Changing a minibinder against RuvC, residue by residue

A lone tyrosine, set in a loop beside a helix rich in greasy side chains, is the only aromatic residue in this site on RuvC, the bacterial endonuclease that resolves Holliday junctions. Its partner here is a helical minibinder of 72 residues.

Target sequence: MKALGVDPGSVVTGYGVVEGAGQKLTHVTSGFLKVGNRPSFPERLGAIYQGLSKIIREYTPEVMAIESLFFSKNVKSAILLGHARGVAILAGVNAGLEVYEYSPLEIKQSVVGYGRADKGQVQEMIRILLSLRETPESNMADALAVAVCHLNTAGSIARIERKESGYRL

Starting binder: QYRLSPTELPRKLFRAAELVAQGLSADEALAAVGAENRDPEISEAIRRQLREQLGGDQAEEKLRDIARFMAQ

The predicted pose of the binder on its target:
């Protein structure tokens, strides 16, 4: 199974494709879309959609895994992230992918065994598990981590549950 | 068929890495972590699944990397 992990952001969107066979994990590709230099926010959203659609066509993942929203007191940041995330999900849905959501806690627990792990711990474990030569950049590492989380979880979760993103506190 | 849960898997990898840091080989460490389960079939399934996640032949190197990371 090939899983596309996405770390959505209105300035930088991370992506990572990982293949799983049993418990074996194989890095396929990873990178990021620098969309923050676009003249307008709608153009940033368009760039996210087109960039992810290109990755999906090239690497043919079967599943998209994406981090679930965490509510914060900064409403403007949450709204901007929600737009970027919605566009990423739409790219997956329009390409016929199943879409799975994972909390930050679930991702950390699946990669390092503890929900309070810091970003550096997650990044280093991703490097080791995927045999990367260097510790991946933060956005790529987060995208790879959610893909790994899904692949480690796939035996327990058969399909996406319906989610009303942004409606839970 | 037995499968390690997403939370058990990294915790068992860290335990195997701890044993490697104490002087065990990768094979010895994975066998010891698997043998914590009394059922021989489950013990072997755990050992196999941990080795698979470590990339098979890369298991020794990856457990040493995890052990170094844990020591920071």
């Amino acid at each position: 199974m090939k899983a596309l992990g996405v770390d959505p952001g209105s300035v930088v969107t991370g992506y990572g494709v990982v293949e799983g066979a049993g418990q074996k994990l194989t890095h396929v590709t990873s990178g990021f879309l620098k969309v923050g230099n676009r003249p307008s926010f709608p153009e940033r959203l368009g760039a996210i959609y087109q960039g992810l659609s290109k990755i999906i066509r090239e690497y043919t993942p079967e599943v998209m895994a994406i981090e679930s929203l965490f509510f914060s007191k900064n409403v403007k940041s949450a709204i901007l992230l929600g737009h970027a995330r919605g566009v990423a999900i739409l790219a997956g849905v329009n390409a016929g992918l199943e879409v799975y959501e994972y909390s930050p806690l679930e991702i950390k627990q699946s990669v390092v065994g503890y929900g309070r792990a810091d970003k550096g711990q997650v990044q280093e474990m991703i490097r080791i598990l995927l045999s990367l030569r260097e510790t991946p950049e933060s956005n790529m590492a987060d995208a790879l981590a959610v893909a790994v989380c899904h692949l480690n979880t796939a035996g327990s979760i058969a399909r996406i549950e319906r989610k009303e993103s942004g409606y839970r506190l | 068929q037995y499968r390690l849960s997403p939370t058990e898997l990294p915790r068992k990898l860290f335990r195997a890495a701890e044993l490697v840091a104490q002087g065990l080989s990768a094979d010895e460490a994975l066998a010891a972590v698997g043998a914590e389960n009394r059922d021989p079939e489950i013990s072997e399934a755990i050992r196999r699944q941990l080795r698979e996640q470590l990339g098979g032949d890369q298991a020794e190197e990856k457990l040493r990397d995890i052990a170094r990371f844990m020591a920071q």

Every structure and every effect on binding described here is computed, not measured. Each variant makes one change to the parent sequence, meaning the best binder up to that point, and is compared with it.

1. Might the F14->L variant be expected to bind the target more poorly? Prediction: No; it should bind better. In the binder's first helix, F14 rests against the target's V112, Y114 and M125. Leucine keeps only Y114, and binder P10 loses touch with target V111. The contacts do not explain the gain, though a smaller hydrophobic side chain may fit more comfortably here. The parent sequence now carries L14.

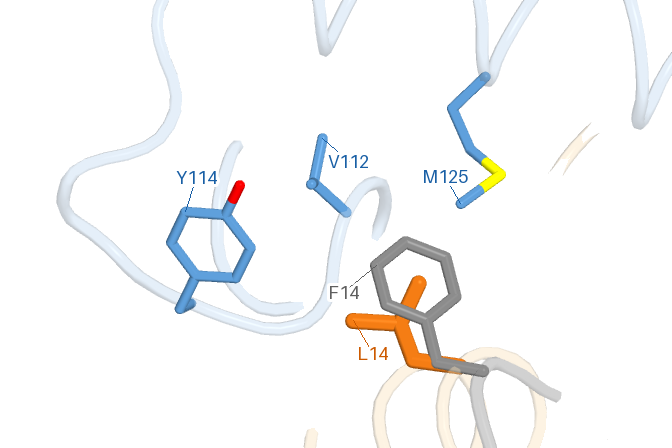
The F14->L change beside target V112, Y114 and M125, with the old side chain in gray, the new one in orange and target residues in blue. Throughout, dashed lines are the polar contacts of just the one model drawn; the discussion ignores those that don't recur across predictions.

2. Can you tell me whether K62->M improves or worsens binding to the target? Prediction: It worsens it greatly. K62, in the binder's fourth helix, lies against target I128 and hydrogen-bonds to S131 and to the backbone of I128 and L129. With methionine, no reliable complex emerges. Methionine has a similar shape but no amino group, which suggests that lysine's polar tip anchors this end of the target helix. K62 stays.

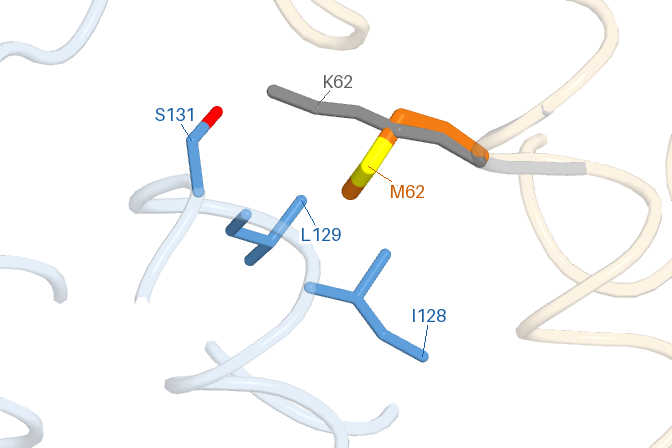
K62->M near target I128, L129 and S131, with the variant laid onto the earlier design's pose.

3. Does Q53->E compromise binding? Prediction: Yes, severely. Q53, in the binder's third helix, touches the target's Q23 and L25 and hydrogen-bonds to N152. The glutamate variant cannot be placed on the target with confidence. The likely trouble is that glutamate cannot donate a hydrogen bond and brings a negative charge up against a leucine. The change is dropped.

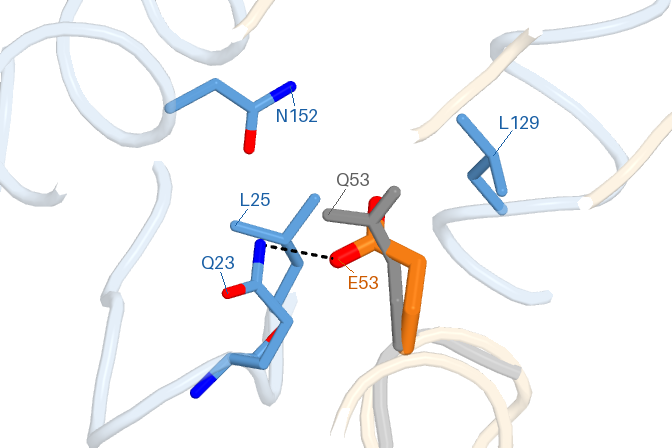
Q53->E with target Q23, L25, L129 and N152.

4. In terms of binding, is the F69->H variant an improvement or a regression over the parent sequence? Prediction: Neither; it performs on par. Late in the fourth helix, F69 lies on the target's Q121 and E124, while histidine reaches only E124. Binder M70 picks up target Q121 and M125, perhaps compensating, and binder R3 loses a hydrogen bond to the backbone of target G22. The parent sequence is unchanged.

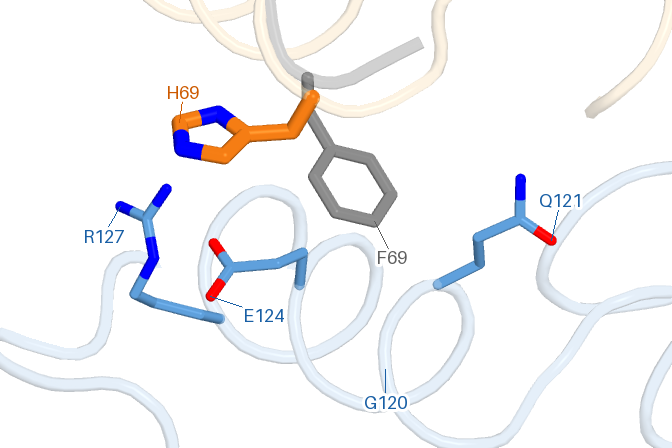
F69->H alongside target G120, Q121, E124 and R127.

5. Is complex formation with the target favoured or disfavoured by Q53->R? Prediction: Favoured. Arginine retains glutamine's hydrogen bond to target N152 and its contact with L25, adds hydrogen bonds to both the side chain and backbone of Q23, and reaches L129. A long stem ending in several donors seems to suit this mix of leucines and polar groups. Elsewhere, binder F69 gains target M125 and I128, binder R3 lets go of G22 and G155, and binder K62 loses its bond to the L129 backbone. R53 joins L14 in the parent sequence.

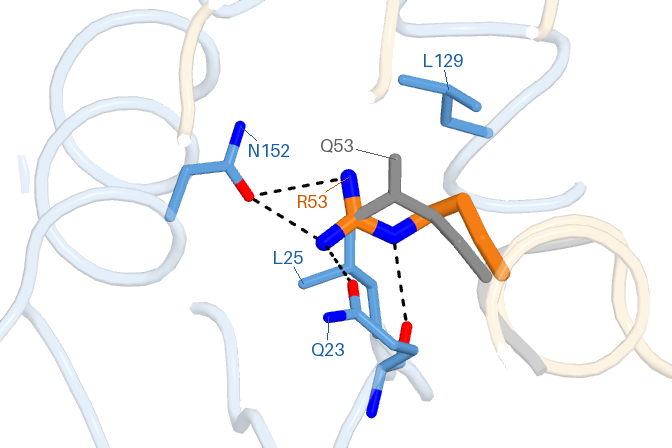
Q53->R among target Q23, L25, L129 and N152.

6. Might the Q49->M variant be expected to bind more poorly? Prediction: No; binding should be similar. Q49, in the third helix, hydrogen-bonds to the target's Q23. Methionine gives up that bond but still leans on Q23 and reaches I160, while binder T7 gains target Q109. The added packing may offset the lost bond. Q49 is retained.

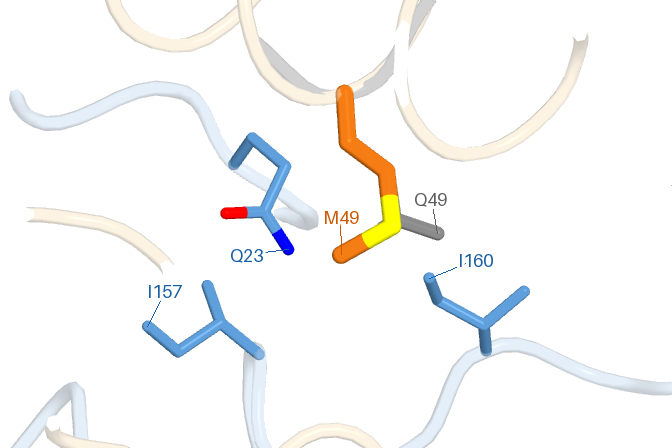
Q49->M near target Q23, I157 and I160, with the old binder laid onto the new pose.

7. Can you tell me whether K62->F improves or worsens binding? Prediction: It makes it far worse. In this parent sequence, lysine touches target I128 and hydrogen-bonds to its backbone and to S131. Phenylalanine leaves the binder without a dependable docked position. Like methionine, it is hydrophobic and has no donor, which again points to the polar tip. Lysine is kept.

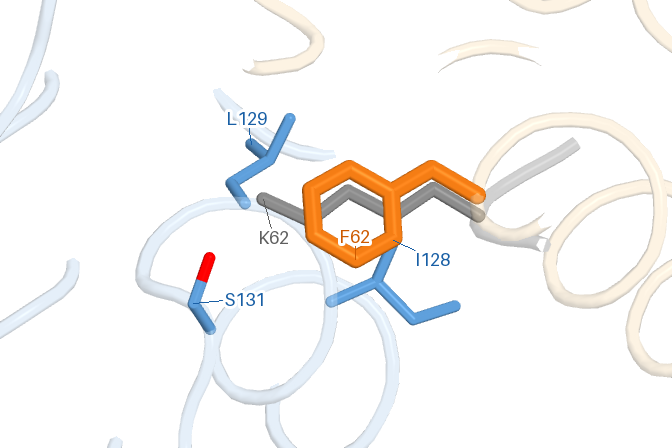
K62->F beside target I128, L129 and S131.

8. Does P10->Q compromise binding? Prediction: No, binding is intact. P10, in the first helix, sits against the target's S110 and G113. Glutamine instead contacts V111 and V112 and hydrogen-bonds to the V111 backbone, while binder T7 picks up G113. It looks like an even trade, and P10 remains.

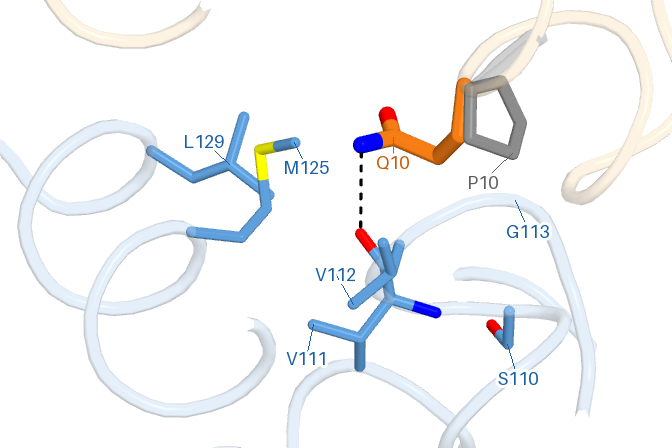
P10->Q by target S110, V111, V112 and G113, with the old binder laid onto the new pose.

9. For binding, is the F69->M variant an improvement or a regression over the parent sequence? Prediction: An improvement. F69 by now contacts the target's Q121, E124, M125 and I128, and methionine keeps all but I128. No new contact accounts for the gain, but a flexible chain may settle along this helix more easily than a rigid ring. M69 is carried forward with L14 and R53.

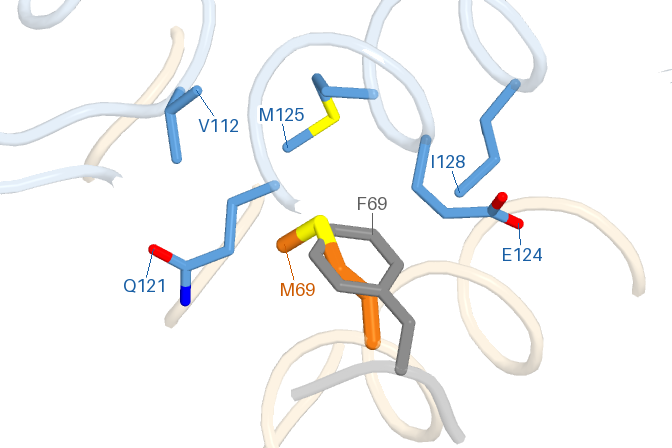
F69->M with target V112, Q121, E124, M125 and I128.

10. Is complex formation favoured or disfavoured by M69->W? Prediction: Disfavoured. Tryptophan preserves methionine's contacts with target Q121, E124 and M125 and extends to V112. That wider reach does not pay, which fits the idea that this surface prefers a slim, adaptable side chain to a ring. Methionine stays.

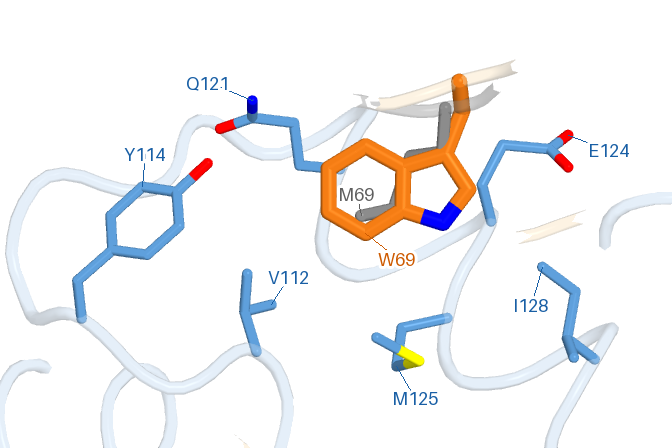
M69->W amid target V112, Y114, Q121, E124, M125 and I128.

11. With M69 now in place, might the K62->F variant be expected to bind more poorly? Prediction: Yes, much poorer binding is expected. Lysine's hydrogen bonds to target S131 and the I128 backbone are beyond phenylalanine, and again no trustworthy complex forms. The methionine two turns along the binder's helix evidently does not make up for them. The change is discarded.

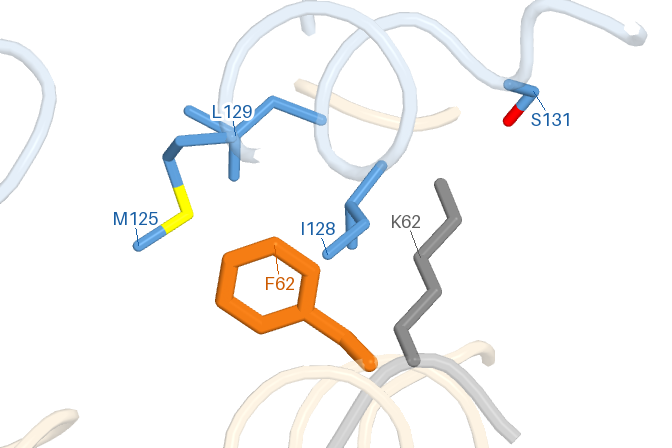
K62->F near target M125, I128, L129 and S131, with the variant laid onto the earlier design's pose.

12. Can you tell me whether K62->Y improves or worsens binding? Prediction: It worsens it sharply. Tyrosine lies against the target's I128 and L129 but makes neither of lysine's hydrogen bonds, and binder Q58 also loses its bond to S131. A hydroxyl on a stiff ring apparently cannot stand in for a charged amino group on a flexible chain. The parent sequence keeps K62.

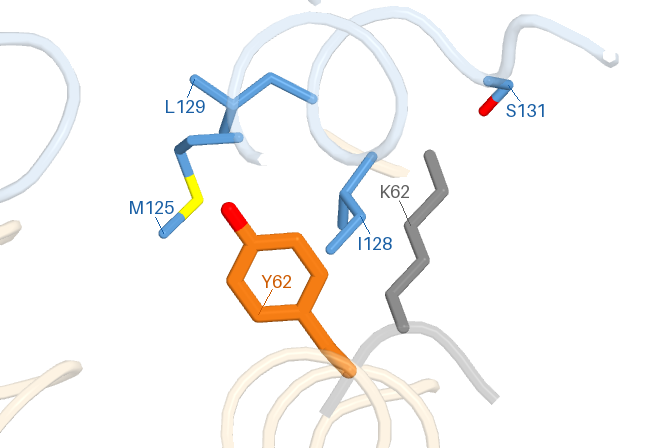
K62->Y beside target M125, I128, L129 and S131.

13. Does L13->V compromise binding? Prediction: No, it should be about the same. L13, in the first helix, only grazes target L129, and valine makes no lasting contact, so there is probably little to lose. Binder R3 gains a hydrogen bond to the target's G22 backbone, and binder L14 gains contact with G113 as binder R11 loses its bond there. Valine is not adopted.

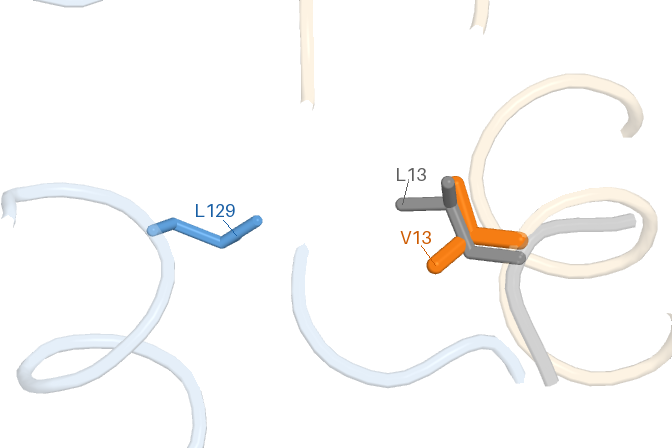
L13->V and target L129.

14. In terms of binding, is the P10->H variant an improvement or a regression? Prediction: A large regression. Histidine trades proline's packing on target S110 and G113 for contact with V111 and hydrogen bonds to the backbone of S110 and V111. The contacts alone do not explain the drop. Since glutamine is tolerated, losing proline is unlikely to be the cause; the bulky ring may sit awkwardly so near the target's main chain. Proline stays.

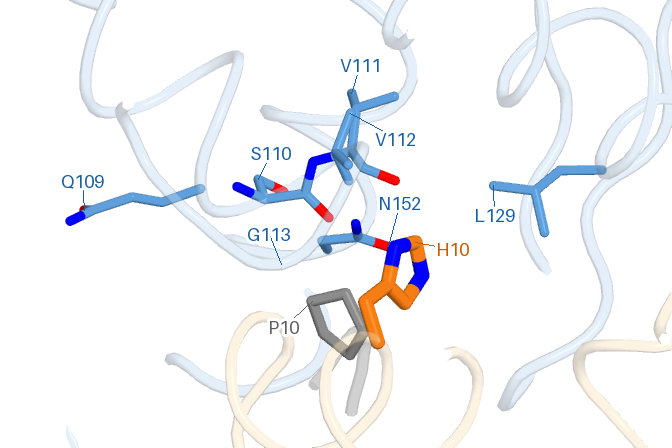
P10->H near target S110, V111, V112 and G113.

15. Is complex formation favoured or disfavoured by L9->M? Prediction: Neither; formation is essentially unaffected. At this position in the first helix, leucine and methionine both rest on the target's Q23, although binder Q49 loses its hydrogen bond to that residue in the variant. Hydrophobic chains of similar size seem interchangeable here. L9 is retained.

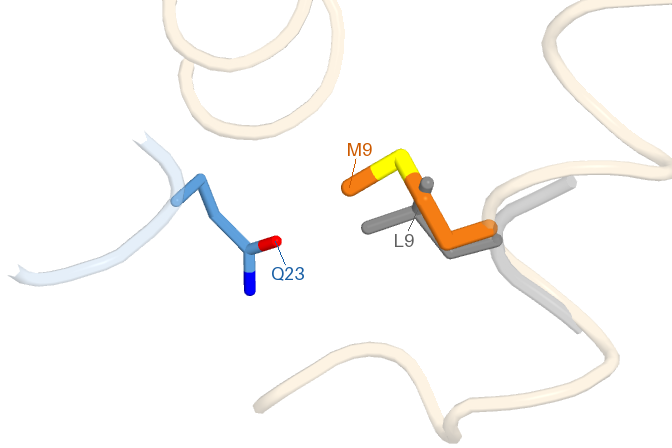
L9->M next to target Q23.

16. Might the R3->T variant be expected to bind more poorly? Prediction: No; binding should be similar. From the binder's opening loop, R3 touches target G155 and hydrogen-bonds to its backbone. Threonine makes a contact and a hydrogen bond with target R159 instead, while binder R11 and Q49 lose their bonds to G113 and Q23, respectively. This loop seems able to switch partners at little cost. R3 remains.

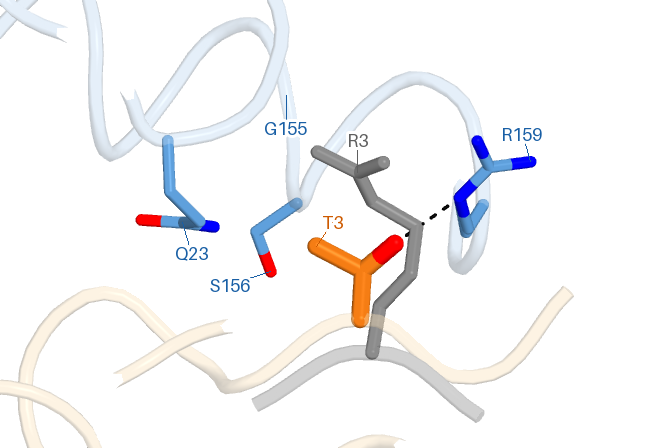
R3->T with target Q23, G155, S156 and R159.

17. Can you tell me whether Q49->W improves or worsens binding? Prediction: Neither; it looks neutral. Tryptophan loses glutamine's hydrogen bond to target Q23 but spreads over Q23, A158, R159 and I160. Binder Y2 also meets I160, forming a backbone-to-backbone hydrogen bond. Against this, binder L9 leaves Q23 and binder R3 comes close to the like charge of target R159, so gains and losses may cancel. The change is not kept.

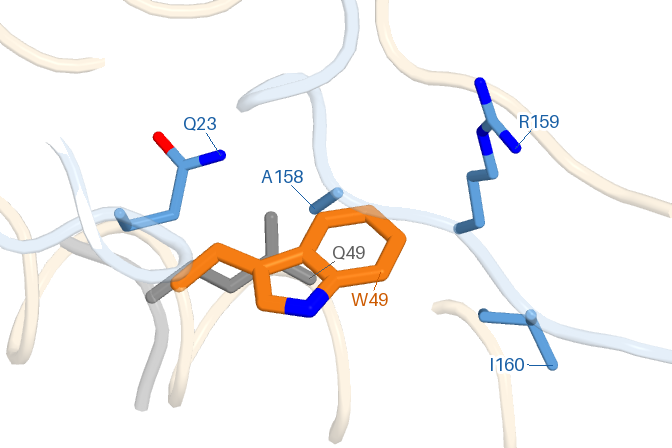
Q49->W alongside target Q23, A158, R159 and I160.

18. Does L9->Y compromise binding? Prediction: Yes, binding is compromised. Where leucine rests on target Q23, tyrosine turns to N152, hydrogen-bonding to it and to the S110 backbone. Binder Q49 loses its bond to Q23, and binder E52 its contact with target K24. The Q49 bond also disappears with the neutral L9->M, so the likelier cause is the larger ring fitting poorly near N152. Leucine stays.

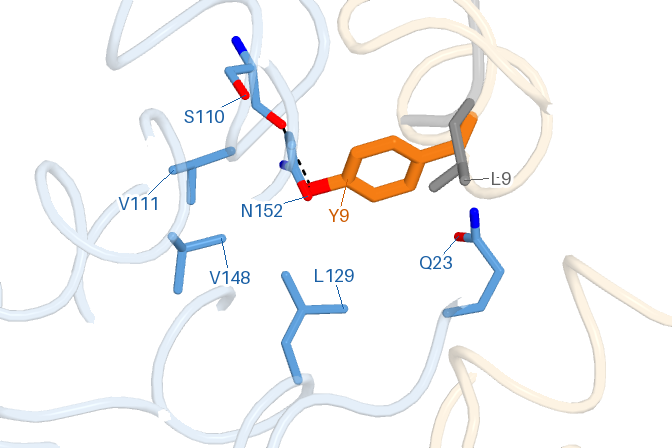
L9->Y among target Q23, S110, V111, L129, V148 and N152.

The best design overall carries F14->L, Q53->R and F69->M. It is predicted to bind far better than the starting binder, and its interface is modelled with confidence.

Final binder: QYRLSPTELPRKLLRAAELVAQGLSADEALAAVGAENRDPEISEAIRRQLRERLGGDQAEEKLRDIARMMAQ

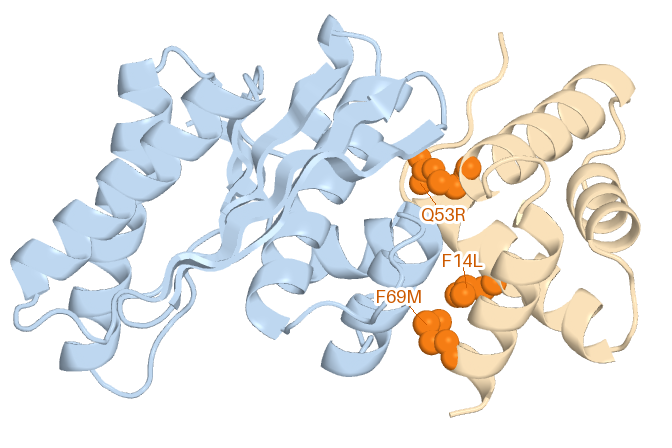
The final complex, with the target in pale blue, the binder in pale orange and the side chains that differ from the start as orange spheres.

What does this target want from a binder? The predictions favour polar anchors with long, flexible donors: lysine at binder position 62, bonding to target S131 and the I128 backbone, and arginine at 53, bridging target Q23 and N152. They also favour moderate, non-aromatic hydrophobic side chains: leucine at 14 against target Y114, methionine at 69 along Q121, E124 and M125, and leucine or methionine at 9 on Q23. Position 10 accepts proline or glutamine, while positions 3, 13 and 49 tolerate the changes tried. Binder D65, in a salt bridge with target R127, and I66, on M125 and I128, support the modelled interface but are untested.

The predictions argue most strongly against methionine or an aromatic ring at 62, glutamate at 53 and histidine at 10, and also against tryptophan at 69 and tyrosine at 9. Touching more of this target is not enough: they favour well-placed hydrogen-bond donors and side chains that fit without excess bulk.